Client: This site poses a problem of mixed chemistry. Lysines and an arginine surround small greasy residues, and a loop nearby carries an acidic residue. A binder has to answer the positive charge, cover the greasy patch and still suit the loop. The target is acetyl-CoA acetyltransferase from Acetobacteraceae, and the binder is an antibody Fv.

Target sequence: MALTLQSAPAIATTVHSSDDAAVKAVTEQFATDLAKGDLKAISLLYTGDAKLLPPNATAISGRAAILTYFKKNLRPDLVARAKFSHYEIYGGGDAATSMSEMEMYDGKGRVVERGRQIIVLIKQGGEWKIHRDMWSDNTPTMACN

Starting design, heavy and light chains: VH: EVQLVESGGGLIQPGGSLRLSCAASGFTDDDDEGSWVRQAPGKGLEWVSVIYSGGSTYYADSVKGRFTISRDNSKNTLYLQMSSLRAEDTAVYYCARATFTLDFYWGQGTMVTVSS VL: DIQMTQSPFTLSASVGDRVTITCRASQSINFFLNWYQQKPGKAPKLLIYAADDRASGVPSRFSGSESGTDFTLTISSLQPEDFATYYCQQFANYPYTFGQGTKVEIK

The predicted pose of the binder on its target:
């Protein structure tokens, strides 16, 4: 009997389609709350012991520190909108991962950050929440838009 | 009007155990972080432990394996279970709590004296 | 562990003086540093959260700033109630650590 490598990701998407939509909705809610400037609502998308894992920085633990980070880095004069695309979502039940591409825009519609995000989510009380949030910064020196 | 009141301190022999409690009033939910900070007589402040609202815990190296932080949200109470106590654990123990809305509260402290 | 080096250890000042206390982190802690005030026999009180955010009810004469790994607490005009011991604390990485304290005394 030969050992077989299995291609799991496409099959997993079919099994977890309702969870995929709910997991995606958390990241879409981040974009919605950012457009409203509602940083407290953004922090509530995270678990109480969540971590942000920014590039070239120490981990940021817990909602209080996360809200502080967002107040200093997502100010309306710096970042007004976010767009997430090209989602890859795996898992379901009680835990999931979501990878996406992200673009951040200032109030004049200029791209001020591009990157990729991988988040770990867990389901608490029927709600998906972000437990780990890691991203990279690949902002080009010239914007095409 | 938020108040934190520690209790459970006292005189104990080395190797003994104590449980500290920190009861909160006017403080409403499980979205906060709870901490213990201690101060030996005549010395500075030393962080001891934190528990996040999600349940994750962290400890100073000097207490790891001997102390356990916990919380009971139904009683709005933070605990520190201390075991294998040593003379160097002698301190005033303060509880501190921080909400995700960045409100910060400290209790009055409770004295733990470890001596034979 | 992140070492917090606080200076001076003791500072003598008069009412009305501008007072500056510094705290240096042994590595980058971004803005994750708090300042506390403690009076004898009392619990610490948060003055400044995350380097430069005054806590609720803290008078505007208290301010915080940062430059790299150096953090500064400034009292612009010292008042009689400000004679106390001041501590910095980093909360960037475990274990969280305090500076050794600065006692501000009447000259």
């Amino acid at each position: 009997m030969a050992l077989t490598l299995q291609s799991a990701p496409a099959i997993a998407t079919t099994v977890h389609s309702s969870d995929d939509a709910a997991v995606k909705a958390v990241t879409e809610q981040f974009a919605t709350d950012l457009a409203k400037g509602d940083l407290k609502a953004i922090s509530l998308l995270y678990t109480g012991d969540a971590k942000l894992l920014p590039p070239n920085a120490t981990a940021i633990s817990g909602r209080a520190a996360i809200l502080t980070y967002f107040k200093k880095n997502l100010r309306p004069d710096l970042v007004a909108r976010a767009k997430f695309s090209h989602y890859e979502i795996y898992g379901g039940g009680d835990a999931a991962t979501s990878m996406s591409e992200m673009e951040m825009y200032d109030g004049k519609g200029r791209v001020v950050e591009r990157g990729r995000q991988i988040i770990v989510l867990i389901k608490q009380g029927g709600e998906w929440k972000i437990h780990r949030d890691m991203w990279s910064d690949n902002t080009p020196t010239m914007a095409c838009n | 009007e938020v108040q934190l009141v520690e209790s459970g301190g006292g005189l104990i022999q080395p190797g003994g155990s104590l449980r500290l409690s920190c009861a909160a009033s006017g403080f409403t939910d499980d979205d906060d972080e709870g901490s213990w900070v201690r101060q030996a007589p005549g010395k500075g402040l030393e962080w001891v432990s934190v528990i996040y609202s999600g349940g994750s815990t962290y400890y100073a190296d000097s207490v790891k394996g001997r102390f356990t932080i916990s919380r009971d949200n139904s009683k709005n109470t933070l605990y520190l279970q201390m075991s294998s106590l040593r003379a160097e654990d002698t301190a005033v123990y303060y509880c501190a709590r921080a909400t995700f809305t960045l409100d910060f509260y400290w209790g009055q402290g409770t004295m733990v004296t470890v001596s034979s | 562990d992140i070492q917090m080096t606080q200076s001076p250890f003791t500072l003598s000042a008069s009412v009305g003086d501008r007072v500056t206390i510094t705290c240096r982190a042994s590595q980058s802690i971004n803005f994750f540093l708090n300042w506390y005030q403690q009076k004898p026999g009392k619990a610490p009180k948060l003055l400044i959260y995350a380097a430069d955010d005054r806590a609720s009810g803290v008078p505007s004469r208290f301010s915080g700033s940062e430059s790299g790994t150096d953090f500064t607490l400034t009292i612009s005009s010292l008042q009689p109630e400000d004679f106390a011991t001041y501590y910095c604390q980093q909360f960037a990485n475990y274990p969280y650590t305090f500076g050794q304290g600065t006692k501000v005394e009447i000259k």

Consultant: Residues are numbered sequentially along each chain, not by an antibody scheme. The structures are computed, and the binding effects, however plausible, are only predictions; whether any of these designs really binds is unknown.

Client: The first candidate has one swap, heavy Asp31→Tyr, in the first heavy loop. What happens?

Consultant: Predicted binding is reduced, so Asp31 stays. In the working design, heavy Asp31 forms a salt bridge with target Arg63. Tyr31 still lies against Arg63 but has no negative charge to offer it. Losing that charge pairing probably outweighs the few new contacts made elsewhere.

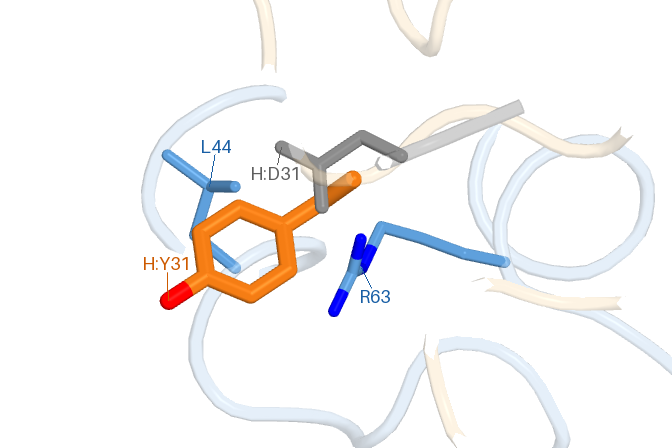
Heavy Asp31→Tyr beside target Leu44 and Arg63, with the old side chain gray, the new one orange and the target's residues blue. Only one of the repeated predictions is pictured each time, with dashes for its possible hydrogen bonds; the description keeps to bonds found in a majority of the models.

Client: The next candidate combines heavy Asp31→Glu, Ser56→Arg and Tyr58→Leu with light Phe31→Met. Does the set hold up?

Consultant: No, predicted affinity decreases sharply, and the working design is kept. Before the swaps, heavy Ser56 hydrogen-bonds to target Asp49, heavy Tyr58 hydrogen-bonds to Lys51, and light Phe31 covers Thr68, Tyr69 and Lys72. With all four changed, the model finds no dependable placement, so no contacts can be compared. Leucine cannot replace tyrosine's hydrogen bond, which may contribute, but the loss can't be pinned on any one swap.

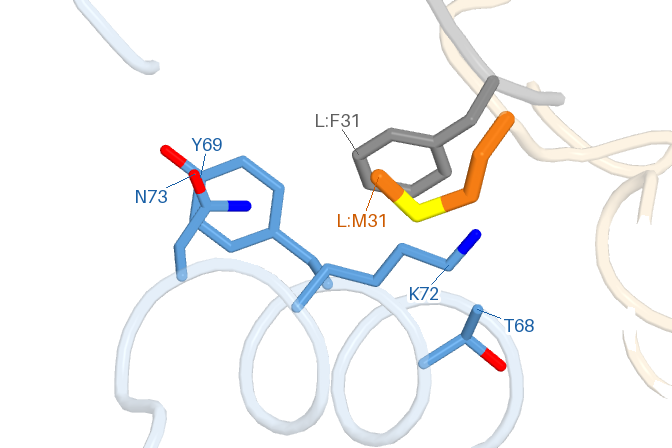
Light Phe31→Met near target Thr68, Tyr69, Lys72 and Asn73.

Client: What if heavy Ser56→Ala, in the second heavy loop, is tried alone?

Consultant: Predicted binding is strongly reduced, and Ser56 stays. Serine bonds to target Asp49 through both its side chain and its backbone, and also rests against it. Alanine has no hydroxyl, so the side-chain bond cannot form, which is a likely part of the cost. The model loses a reliable pose altogether, and that is more than one missing bond readily explains.

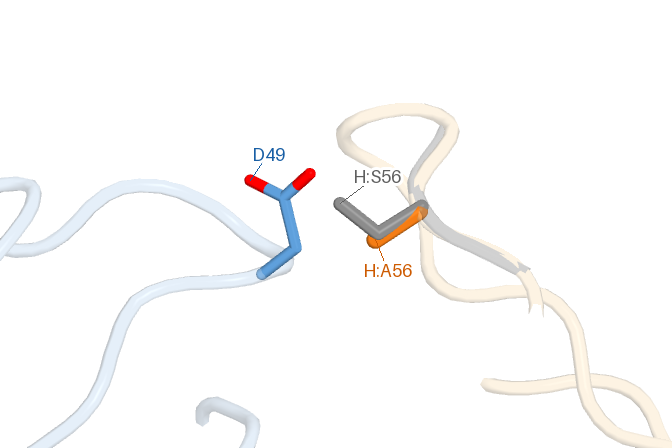
Heavy Ser56→Ala laid onto the earlier design's pose, beside target Asp49.

Client: Now heavy Ser56→His, with light Ala50→Tyr, Asp52→Thr and Tyr94→Ser?

Consultant: Predicted affinity falls steeply, so none of the four is carried forward. In the working design, the backbone of light Ala50 hydrogen-bonds to target Lys72, and light Asp52 forms a salt bridge with the same lysine. Light Tyr94 only grazes Ser61. Threonine can't supply aspartate's charge, which may hurt, but again no trustworthy pose emerges and the swaps can't be separated.

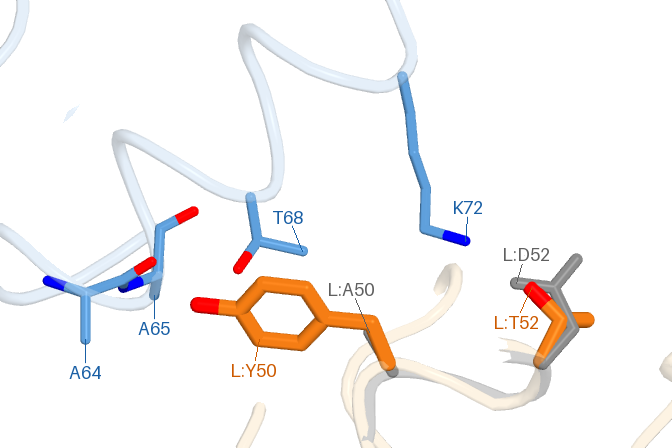
Light Ala50→Tyr and Asp52→Thr laid onto the earlier design's pose, near target Ala64, Ala65, Thr68 and Lys72.

Client: The next pair is heavy Phe100→Leu, in the third heavy loop, and light Tyr94→Glu, in the third light loop. How does it fare?

Consultant: Predicted binding is greatly improved, and both swaps enter the working design. Heavy Leu100 keeps the contacts phenylalanine had with target Leu44 and Arg63. Light Glu94 gains a salt bridge with Lys51, while heavy Tyr58 gives up its hydrogen bond to that lysine. The side chain of heavy Glu33 now also bonds to the backbone of Arg63 and Ala64. Placing a negative charge by Lys51 is a plausible help, though the two swaps are not tested apart.

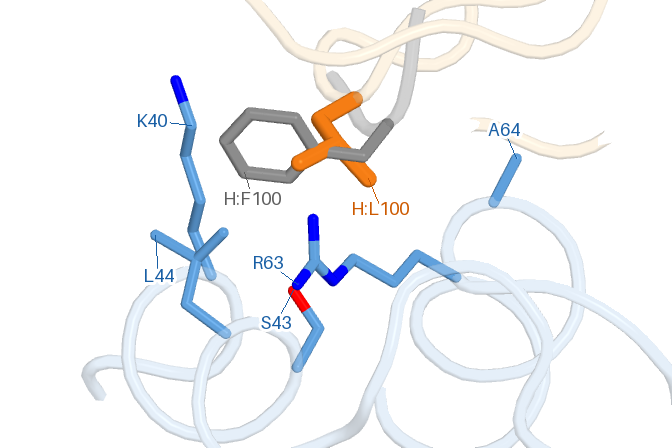
Heavy Phe100→Leu near target Lys40, Ser43, Leu44, Arg63 and Ala64.

Client: From that design, what do heavy Ser56→Gly and light Asp53→Gly do together?

Consultant: Predicted binding is essentially unchanged, so the working design stands. Heavy Gly56 loses the side-chain bond to target Asp49, and light Gly53 loses a salt bridge with Lys72. Small gains appear elsewhere, including a hydrogen bond from light Glu94 to Ser61, and may offset the losses. Ser56 therefore looks less critical here than it did in the starting design.

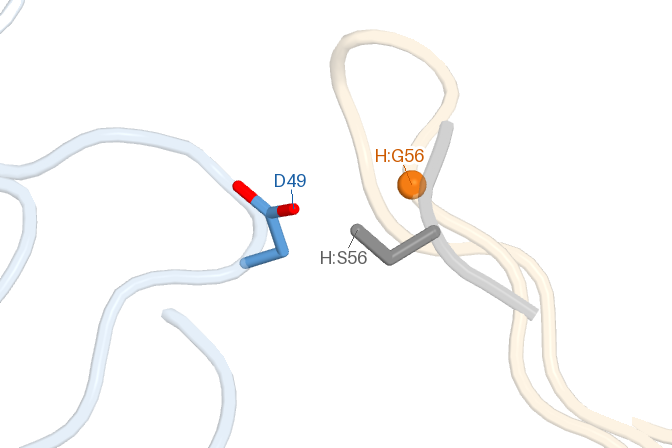
Heavy Ser56→Gly beside target Asp49.

Client: And heavy Gly54→Asn, in the same loop as Ser56?

Consultant: Predicted affinity increases, and Asn54 is carried forward. Glycine merely brushes target Gly48. Asparagine rests on Gly48 and Asp49 and hydrogen-bonds to Asp49. As this is a single swap, the gain belongs to it, probably because a polar, uncharged side chain can bond to the aspartate without repelling it.

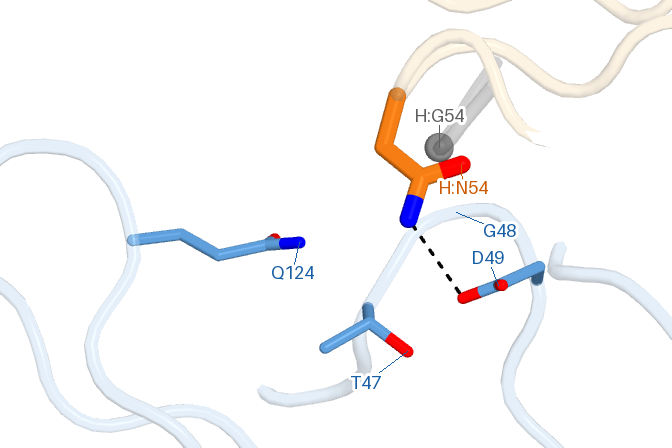
Heavy Gly54→Asn near target Thr47, Gly48, Asp49 and Gln124.

Client: Does light Asn93→Asp add anything by putting another acid near Lys51?

Consultant: Predicted binding stays about level, so Asn93 remains for now. Asparagine already hydrogen-bonds to target Lys51 and Ser61 and touches Ala59. Aspartate keeps the Ser61 and Ala59 contacts and turns the Lys51 bond into a salt bridge. Light Glu94 already pairs with that lysine, which may be why a second acid adds little.

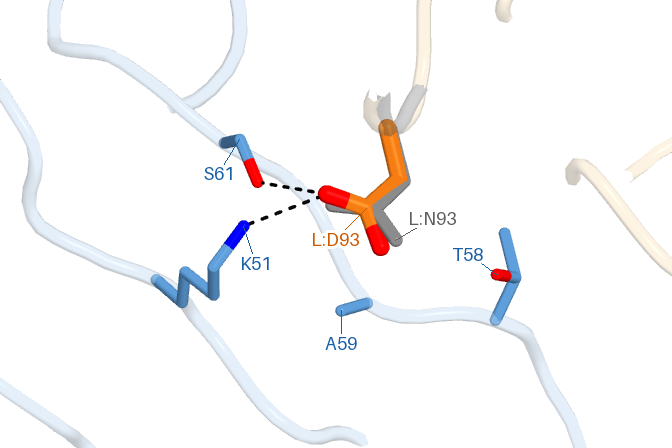
Light Asn93→Asp near target Lys51, Thr58, Ala59 and Ser61.

Client: Next come heavy Tyr52→Ser and Asn54→Trp, one side chain shrinking and the other growing.

Consultant: Predicted affinity drops severely, and both originals stay. Heavy Tyr52 covers target Gly48, Asp49, Ser61 and Gly62, while Asn54 bonds to Asp49. Serine is too small to cover the same area, and tryptophan is far bulkier than asparagine; either could be the trouble. The model settles on no clear pose, so the blame can't be divided.

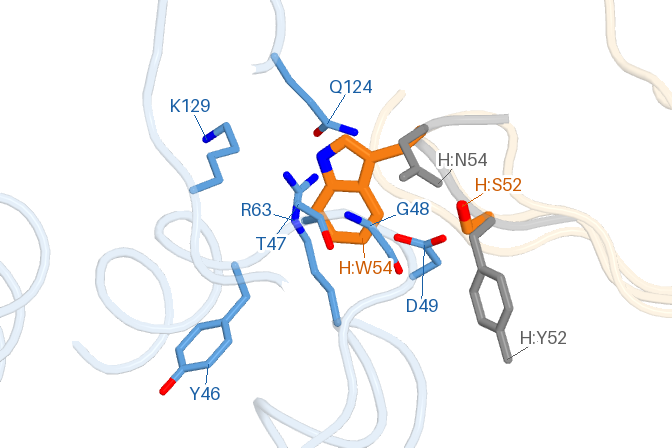
Heavy Tyr52→Ser and Asn54→Trp laid onto the earlier design's pose, near target residues including Gly48, Asp49 and Arg63.

Client: What about light Ala92→Asp, alone in the third light loop?

Consultant: Predicted binding is much reduced, so Ala92 stays. This alanine meets target Ser61 backbone to backbone, and with aspartate no dependable pose remains. The larger, charged side chain probably doesn't suit this close backbone contact, though the contacts don't show how it fails.

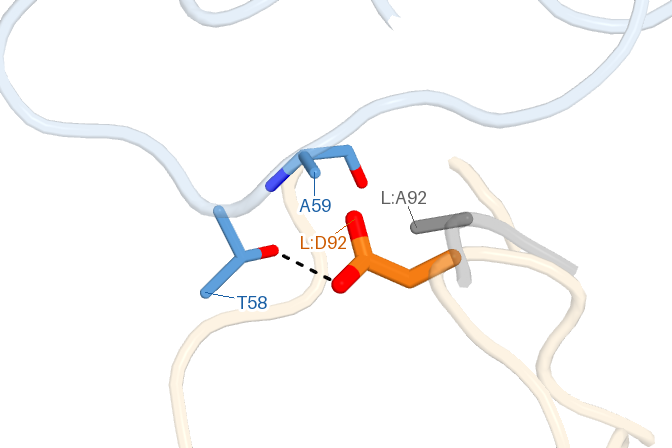
Light Ala92→Asp near target Thr58 and Ala59.

Client: The following candidate has heavy Ser56→Asp with light Ser28→Tyr, Phe31→Tyr and Asp53→Thr.

Consultant: Predicted affinity decreases markedly, and nothing is carried forward. Light Tyr28 keeps the contacts serine had with target Ala57 and Thr58. Light Tyr31 keeps phenylalanine's packing and adds a hydrogen bond to Asn73. Heavy Asp56, however, puts a negative charge close to Asp49, and light Thr53 gives up the salt bridge with Lys72. Repulsion between the two acids is a reasonable suspect, but the set doesn't isolate it.

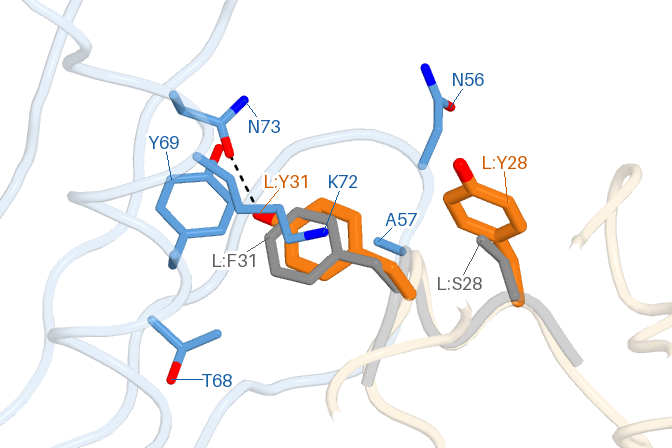
Light Ser28→Tyr and Phe31→Tyr near target Asn56, Ala57, Thr68, Tyr69, Lys72 and Asn73.

Client: And heavy Tyr52→Phe and Thr99→Lys, with light Ser28→Phe and Asp52→Tyr?

Consultant: Predicted binding is roughly unchanged, so the working design is kept. Heavy Phe52 holds all of tyrosine's contacts, which suggests that the aromatic ring matters more than the hydroxyl. Light Phe28 also keeps serine's contacts, and heavy residue 99 only skims target Ala64 either way. Light Tyr52 loses the salt bridge with Lys72, yet the set as a whole shows no penalty.

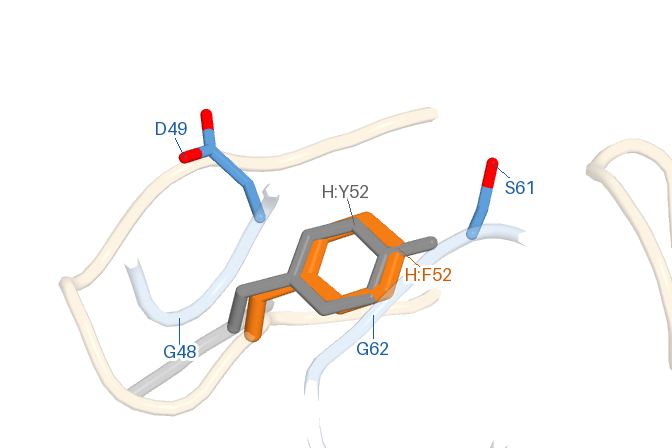
Heavy Tyr52→Phe near target Gly48, Asp49, Ser61 and Gly62.

Client: How do heavy Glu33→Asp and light Phe31→Asn do?

Consultant: Predicted affinity decreases, and both originals stay. Heavy Glu33 touches target Gly62 and bonds to the backbone of Arg63 and Ala64; Asp33 keeps no steady contact. Light Asn31 still touches Lys72 but no longer covers Thr68 and Tyr69. Aspartate is shorter than glutamate and asparagine smaller than phenylalanine, so reduced reach probably matters, in shares that can't be told.

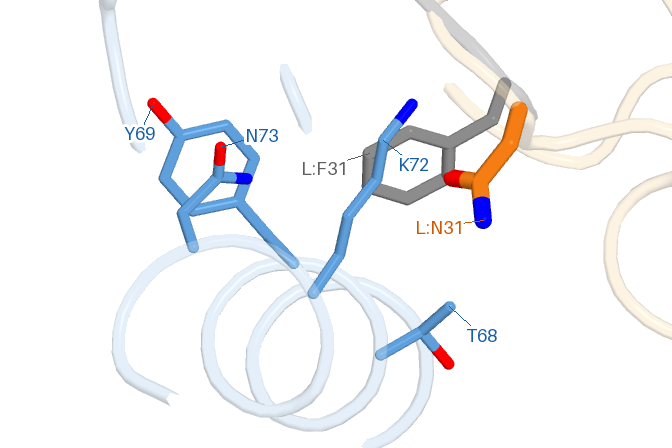
Light Phe31→Asn near target Thr68, Tyr69, Lys72 and Asn73.

Client: Does heavy Ala98→Met, in the third heavy loop, fill any useful space?

Consultant: It leaves predicted binding about the same, so Ala98 stays. Alanine only just reaches target Ala64, whereas methionine rests on it. That one extra greasy contact is probably too small to matter.

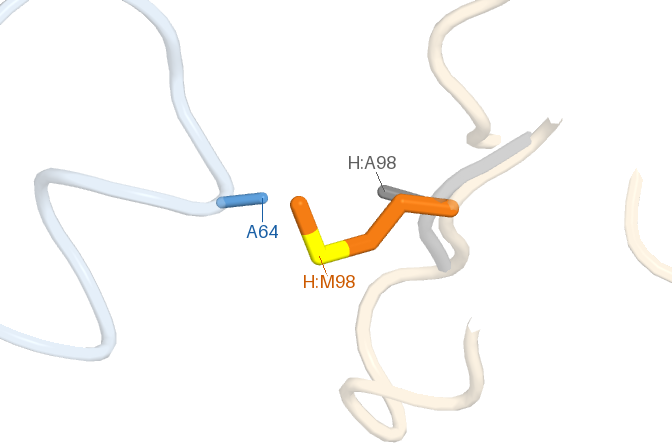
Heavy Ala98→Met beside target Ala64.

Client: The next candidate changes only the light chain: Phe32→Ile, Arg54→Leu, Phe91→Tyr and Asn93→Asp.

Consultant: Predicted binding is improved, and all four swaps join the working design. Light Ile32 keeps most of phenylalanine's greasy contacts, losing only Tyr69. Light Tyr91 still covers target Ala65 and gains packing and a hydrogen bond on Thr68. Asp93 pairs with Lys51, as it does when tried alone without benefit, and residue 54 has no steady contact before or after. Tyr91's added hydroxyl is a plausible contributor, but the set doesn't prove it.

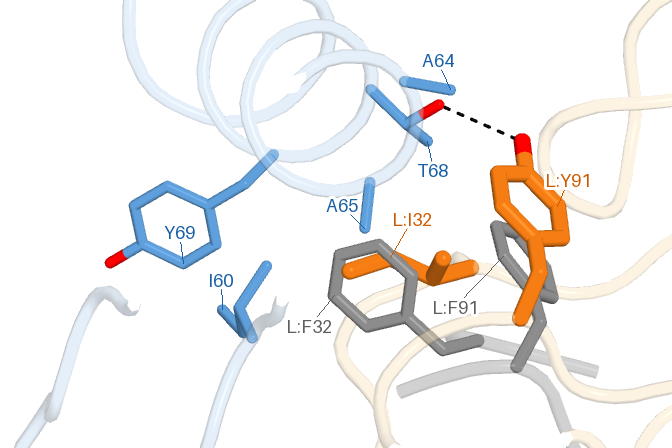
Light Phe32→Ile and Phe91→Tyr near target Ile60, Ala64, Ala65, Thr68 and Tyr69.

Client: Which design stands as the overall best?

Consultant: That last one, whose predicted binding is far better than the starting design's. It carries heavy Gly54→Asn and Phe100→Leu, and light Phe32→Ile, Arg54→Leu, Phe91→Tyr, Asn93→Asp and Tyr94→Glu.

Final design, heavy and light chains: VH: EVQLVESGGGLIQPGGSLRLSCAASGFTDDDDEGSWVRQAPGKGLEWVSVIYSNGSTYYADSVKGRFTISRDNSKNTLYLQMSSLRAEDTAVYYCARATLTLDFYWGQGTMVTVSS VL: DIQMTQSPFTLSASVGDRVTITCRASQSINFILNWYQQKPGKAPKLLIYAADDLASGVPSRFSGSESGTDFTLTISSLQPEDFATYYCQQYADEPYTFGQGTKVEIK

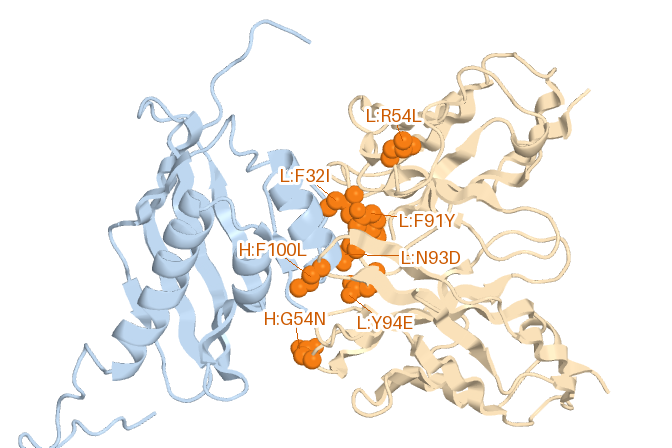
The whole final complex, with the target pale blue, the binder pale orange and the side chains that differ from the start shown as orange spheres.

Client: So what does this target want from a binder?

Consultant: The predictions favor acids facing the target's basic residues. Heavy Asp31 suits Arg63, and light Glu94 suits Lys51, though Glu94 arrived with another swap. Light Asp52 and Asp53 pair with the lysines at 71 and 72, but each is replaced in a set that shows no loss, so neither looks essential alone. Heavy Glu33 seems to need its full length, a lesson clouded by the swap made beside it.

Around target Asp49, they favor polar, uncharged side chains. Asn54 on the heavy chain is the clearest gain. Heavy Ser56 matters greatly in the starting design, yet glycine is tolerated there later; an acid at that position is best avoided, with some doubt because it was tried only in a set.

For the greasy contacts, keep a large aromatic at heavy 52, leucine at heavy 100, and isoleucine and tyrosine at light 32 and 91, the last three judged only in combination. Phenylalanine at light 31 is the cautious choice, since every set replacing it does worse. Keep light Ala92 small and uncharged where it meets Ser61.